# Mutating a nanobody against a Bacillaceae phage protein

The target is a phage protein from Bacillaceae.

Target sequence: MGGRPQKEWAIYKGDQFVFMGTTNECAKELGVHPDTIRFYSTPIYKKRLEKRGNLDNSTVVVDLGEVQEND

Starting nanobody, numbered sequentially along the chain: QVQLQESGGGLVQAGGSLRLSCAASERTFSKYITGWFRQAPGREREFLAQISRTGRVTYYAESVKDRTTISRDNAKNTVYLEMNNLNADDTGIYFCAAARRGSRASEESYDYWGQGTQVTVSS

Predicted complex (target, then binder):
């Protein structure tokens, strides 16, 4: 019996691919809380990066959709 | 544990295309990130492409991204690799692999491996 579905993400540093995984897998990979992964994917975070003009050195997260997985 | 079997290899003319299939033994194949690698004689195994569990997102090695497509059909427990405009440097054994966890697009991310299928490109 599995847990609730988790979204999948692709993690980029600037334009370089780093990692593909679920919310929890990405959080573990980056050493952050799962909520931080979700925040990195938000328009608010992306808008802040654009205002600072530093997108090339920043973490960008792409939402891949949901996957059935045990937590 | 998932068992993987590649098919679709063989002799291909330079400038031609290949389409490989990776079939999984169990319905749980859709729970894995799946990737393709290849190994030329005397070289280390090389990452080519990977695809998310749902199939919605892919990532390709820079050297092949312009001529390579990875896809999956979870209803058939199968992942595919298509590569166009082949040349002699594409000769080698092609492996599919499955990762239980997330992937850095590296050999170490993958837990289960097929036996490989030979692709030979002739001029």
């Amino acid at each position: 019996m599995g847990g609730r579905p988790q979204k999948e993400w692709a993690i980029y540093k600037g334009d370089q691919f780093v990692f593909m995984g679920t919310t929890n897998e990405c959080a573990k990979e980056l050493g952050v809380h799962p909520d931080t992964i979700r925040f990195y994917s938000t328009p608010i975070y992306k808008k802040r990066l654009e205002k600072r003009g530093n997108l090339d050195n920043s973490t960008v997260v792409v939402d891949l959709g949901e996957v059935q997985e045990n937590d | 544990q998932v068992q993987l079997q590649e098919s679709g290899g063989g002799l291909v003319q330079a400038g031609g295309s290949l389409r490989l299939s990776c079939a999984a033994s169990e319905r749980t194949f859709s729970k894995y990130i799946t990737g393709w690698f290849r190994q030329a004689p005397g070289r280390e195994r090389e990452f080519l492409a990977q695809i998310s569990r749902t199939g919605r997102v892919t990532y390709y090695a820079e050297s092949v991204k312009d001529r390579t497509t990875i896809s999956r059909d979870n209803a058939k427990n199968t992942v595919y690799l298509e590569m166009n405009n082949l040349n002699a440097d594409d000769t080698g054994i092609y492996f599919c692999a499955a990762a239980r966890r997330g992937s850095r697009a590296s050999e170490e991310s993958y837990d289960y491996w097929g036996q490989g299928t030979q692709v030979t490109v002739s001029s």

All structures here are computer models, and all binding effects are predicted from them rather than measured.

## 1. S103A

Predicted binding after S103A is on par with that of the starting design, which remains the running best. This CDR3 residue makes a backbone-to-backbone hydrogen bond with target M20, so the bond survives removal of the hydroxyl. Elsewhere, binder Q50 gains contact with target F17, while binder R104 loses its packing against target F19.

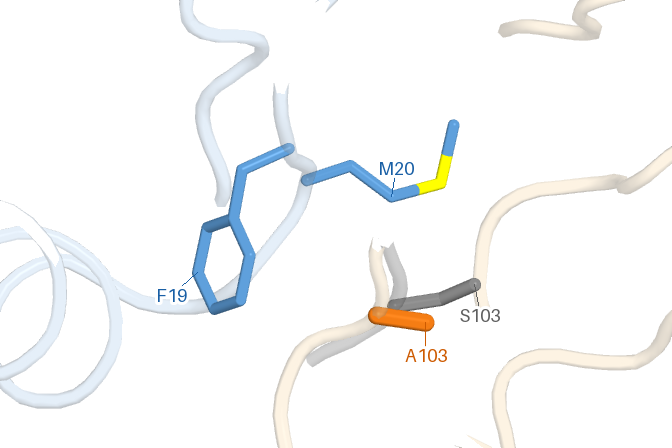
S103A beside target F19 and M20, with the old side chain gray, the new one orange and target residues blue. Throughout, dashed lines are the polar contacts of just the one model drawn; the discussion ignores those that don't recur across predictions.

## 2. R104L

The computed verdict on R104L is strongly detrimental. The CDR3 arginine lies against target F19 and forms a salt bridge with target E29; with leucine, the nanobody has no reliable modelled placement. A purely hydrophobic side chain may suit this partly polar spot poorly, though there are no new contacts to confirm that.

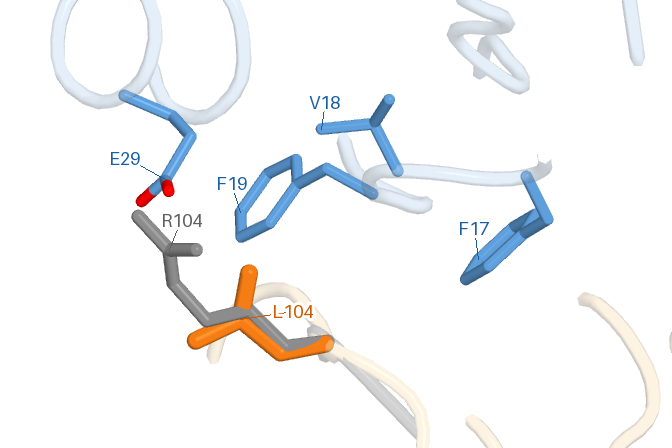
R104L with target F17, V18, F19 and E29.

## 3. G102D

G102D sharply reduces predicted target engagement relative to the running best. The CDR3 glycine hydrogen bonds through its backbone to target E25, whereas the mutant yields no trustworthy complex. A side chain may crowd this close approach or distort the loop, and aspartate would also bring negative charge toward the glutamate.

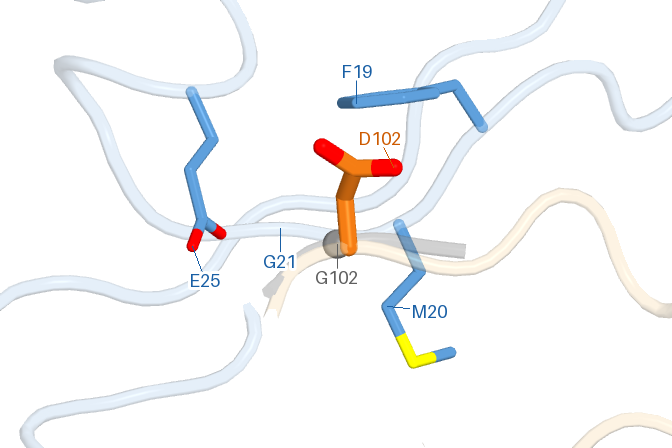
G102D with target F19, M20, G21 and E25.

## 4. T54L

Against the target, T54L is predicted to perform on par with the running best and is not kept. This CDR2 position trades a backbone hydrogen bond to target E8 for packing against target G65 and V67. Binder S52 replaces binder Q50 against target M20, and binder R101 meets target E25. The gains and losses plausibly cancel.

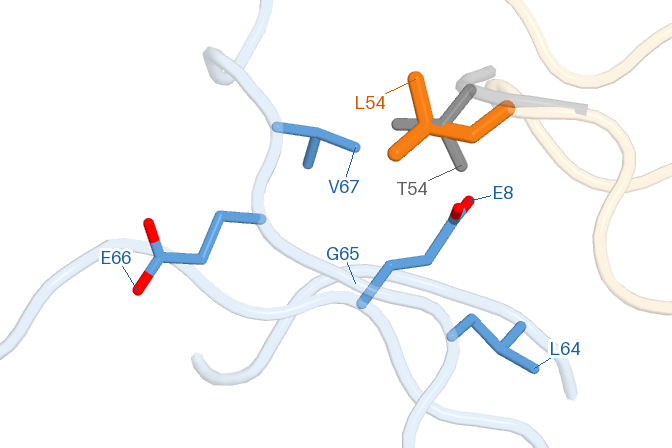
T54L with target E8 and L64 through V67.

## 5. V57L

The V57L mutant is predicted to be an improved binder and becomes the running best. Valine at this CDR2 position touches only target L64, but leucine reaches target F17 and M20 as well. Binder S52 also settles against that methionine. The extra carbon probably lets the side chain cover more of this hydrophobic patch without introducing a polar group.

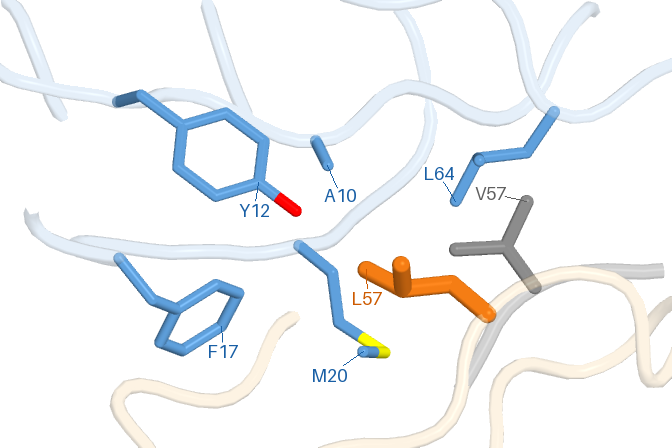
V57L with target A10, Y12, F17, M20 and L64.

## 6. R53K/Y59W

Modelled binding after R53K/Y59W is far worse than that of the running best. In CDR2, lysine keeps most of the arginine's contacts, including the salt bridge to target E25, but loses the salt bridge to target E8. Tryptophan retains the tyrosine's packing against target F17 and adds target Q16.

Arginine's broad guanidinium group may span two carboxylates better than lysine's single amine. The bulkier tryptophan could also be responsible, since neither mutation is tested alone.

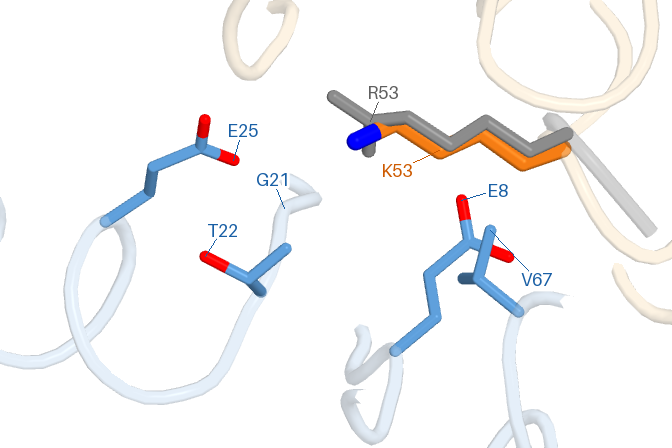
R53K with target E8, G21, T22, E25 and V67.

## 7. R104E

For R104E the computed verdict is inconsequential, and arginine stays. Glutamate gives up the packing against target F19 and replaces the salt bridge to target E29 with a nearby like charge. Binder T54 gains a hydrogen bond to target E8, which may compensate. The salt bridge thus looks dispensable, suggesting that R104L suffers from something else, perhaps lost polarity.

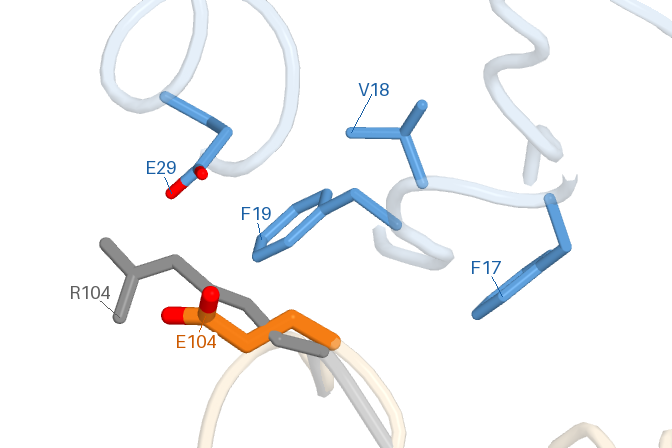
R104E with target F17, V18, F19 and E29.

## 8. S52D/R104M

With S52D/R104M, expected target engagement falls far below that of the running best. Beforehand, S52 in CDR2 rests against target M20 and binder R104 contacts target F19 and E29; afterward, no dependable binding arrangement emerges. A carboxylate beside methionine could be costly, as could another hydrophobic residue at binder position 104, but their effects cannot be separated.

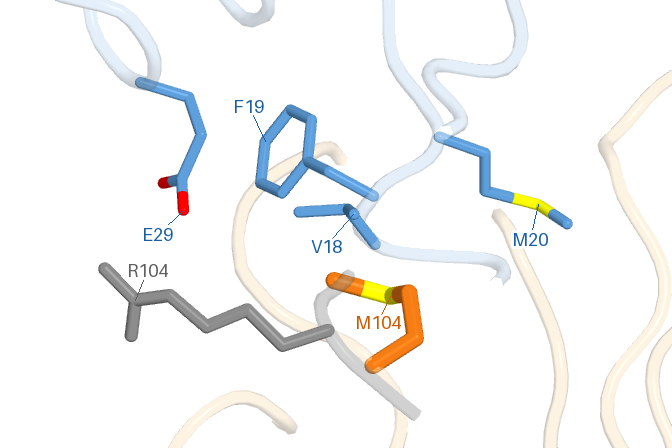
R104M, overlaid on the earlier design's pose, with target V18, F19, M20 and E29.

## 9. I33M

Against the target, I33M is predicted to perform far worse than the running best. The CDR1 isoleucine sits against target M20, and the mutant cannot be placed with confidence. Both side chains are hydrophobic, so shape is a likelier problem: methionine is longer and may not fit where several binder residues converge.

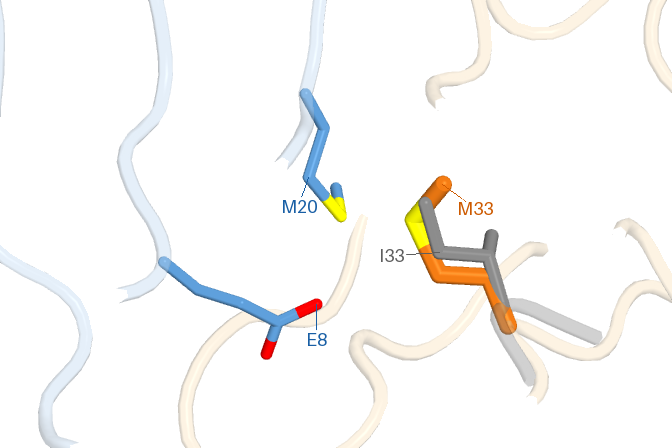
I33M with target E8 and M20.

## 10. S103A

Made now on top of V57L, S103A gives a predicted improved binder and joins the running best. As before, the backbone bond to target M20 persists and binder R104 leaves target F19. This time, binder T54 also gains packing and a hydrogen bond with target E8. The benefit may therefore be indirect, and it shows why a neutral mutation can deserve another try after its surroundings change.

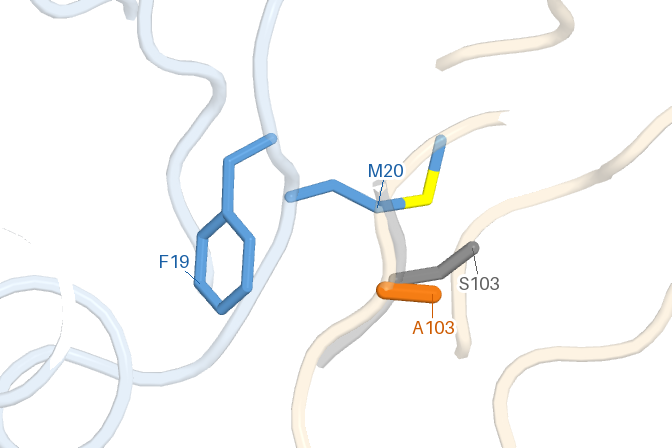
S103A with target F19 and M20.

## 11. K31R

Predicted binding after K31R matches that of the running best, so lysine stays. This CDR1 lysine has no consistent partner, while arginine hydrogen bonds to target Q68. However, binder T54 loses its recently gained contacts with target E8, which may offset the new bond.

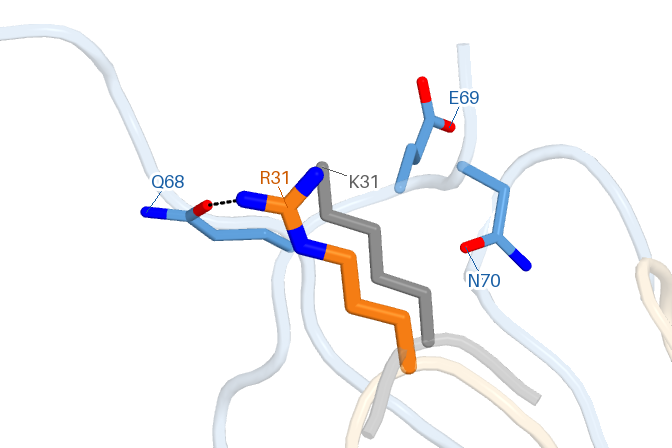
K31R with target Q68, E69 and N70.

## 12. I33T/Y59Q

I33T/Y59Q is computed to be inconsequential and is not carried forward. Threonine only grazes target M20, where isoleucine packs, and glutamine takes over the tyrosine's contact with target F17. Binder R53 also loses its packing against target E8. Unless the mutations mask each other, binder position 33 tolerates shrinking better than lengthening, and position 59 needs no aromatic ring.

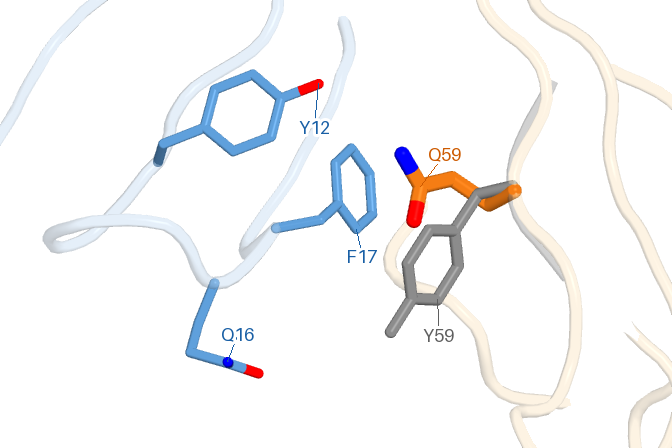
Y59Q with target Y12, Q16 and F17.

## 13. Y59S/R100K

Y59S/R100K leaves modelled target engagement comparable to the running best, which stands. Serine loses the tyrosine's steady contact with target F17, and binder S52 comes off target M20. In CDR3, arginine and lysine alike merely brush target E25. Packing from binder position 59 appears to contribute little.

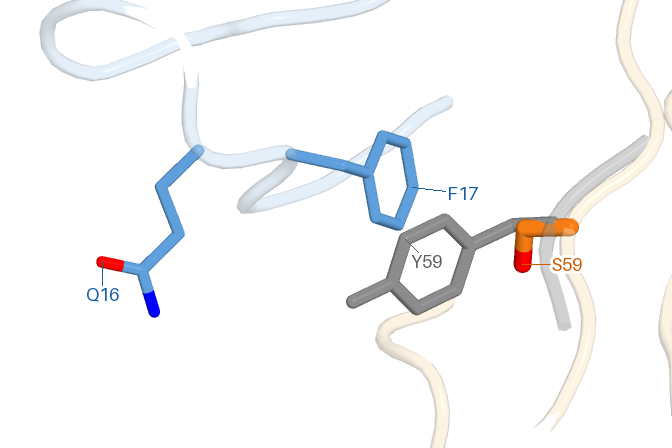
Y59S with target Q16 and F17.

## 14. I33M

On the V57L/S103A background, I33M is again predicted to perform far worse than the running best. Methionine does pack against target M20 here, but CDR2 contacts rearrange. Binder Q50, R53 and T54 lose packing with target M20, V67 and E8, respectively. Meanwhile, binder S52 hydrogen bonds to target E8, and binder L57 reaches target E8 and W9. The longer side chain seems to keep its own contact at its neighbors' expense.

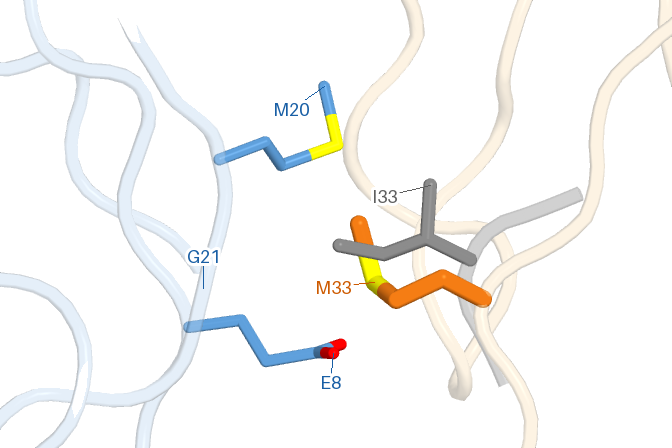
I33M with target E8, M20 and G21.

## 15. R101N

The prediction for R101N is an equivalent binder, and the mutation is not kept. The CDR3 arginine makes only glancing contact with target E25, while asparagine packs against it. Neither the closer fit nor the lost positive charge has an evident net effect.

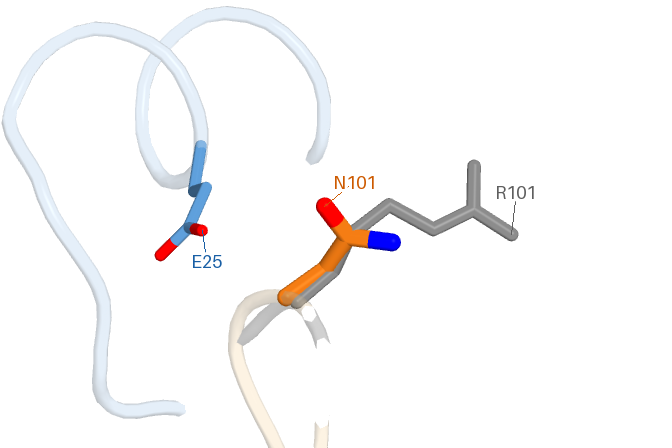
R101N with target E25.

## 16. S52T/G102L

Computed binding after S52T/G102L is much worse than that of the running best. Binder S52 normally touches target M20 and binder G102 bonds to target E25, but the mutant finds no convincing orientation. Together with G102D, this suggests that position 102 has little room for a side chain, charged or not. The added methyl at position 52 could contribute too.

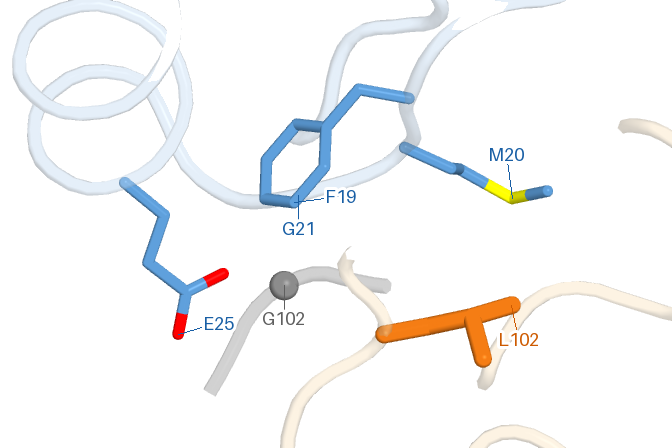
G102L with target F19, M20, G21 and E25.

## 17. R101L

Against the target, R101L is expected to perform about as well as the running best, so arginine stays. Like asparagine, leucine turns a marginal touch on target E25 into packing. Charged, polar and hydrophobic residues fare alike here, suggesting a peripheral position.

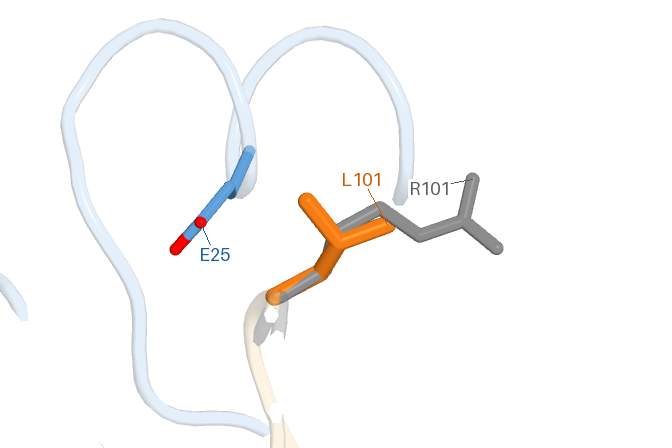
R101L with target E25.

## 18. Y32L/T34M

Y32L/T34M is predicted to be an improved binder and becomes the running best. These CDR1 positions flank binder I33, and neither has a lasting target contact before or after mutation, so the contacts do not explain the gain. Altered packing within the nanobody might position the loop better, but neither mutation can be credited individually.

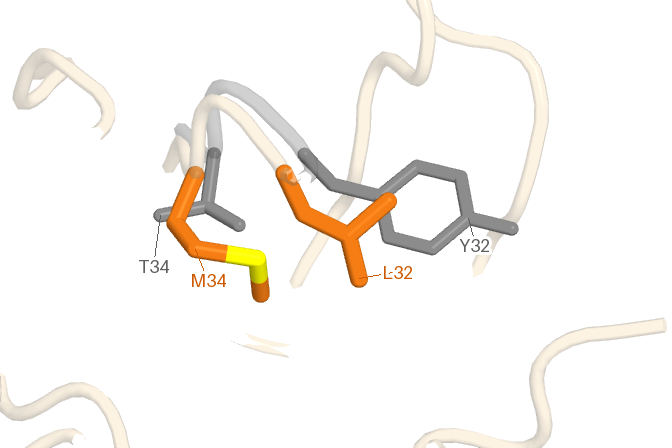
Y32L/T34M, with no target residue close enough to be drawn.

## What this target wants from a binder

The best design overall carries Y32L/T34M/V57L/S103A. Its interface is modelled with confidence, and its predicted binding is far better than that of the starting nanobody.

Final sequence: QVQLQESGGGLVQAGGSLRLSCAASERTFSKLIMGWFRQAPGREREFLAQISRTGRLTYYAESVKDRTTISRDNAKNTVYLEMNNLNADDTGIYFCAAARRGARASEESYDYWGQGTQVTVSS

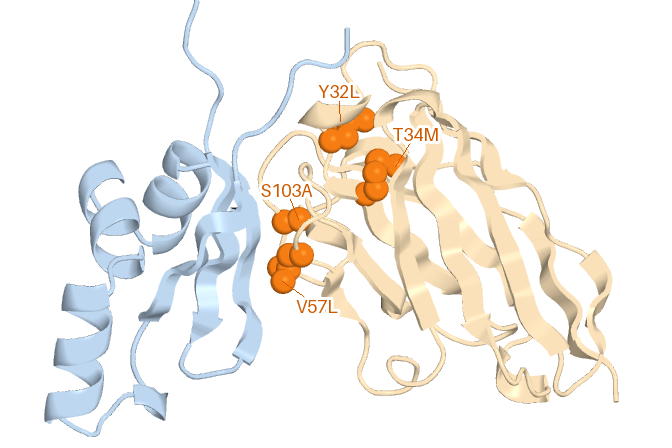
The final complex, with the target pale blue, the binder pale orange and the Y32L/T34M/V57L/S103A side chains as orange spheres.

The predictions favor covering the target's hydrophobic F17, M20 and L64. Leucine at binder position 57 reaches all three, while binder I33, Q50 and S52 surround the methionine. In CDR3, they favor backbone hydrogen bonds from small residues: glycine at 102 for target E25 and, with L57 present, alanine at 103 for target M20.

Among polar contacts, they favor keeping binder R53 between target E8 and E25, supported by binder T54, although the evidence for arginine comes from a double mutant. The final model also pairs binder R27, S30 and K31 with target D71, Q68 and E69, respectively, but the value of those contacts is not established. Binder L32 and M34 are favored as a pair despite having no steady target contact.

Binder positions 59 and 101 look permissive, and 104 accepts either arginine or glutamate. The predictions argue against methionine at 33, added side chains at 102 and leucine at 104, with R53K/Y59W and S52D/R104M disfavored as combinations.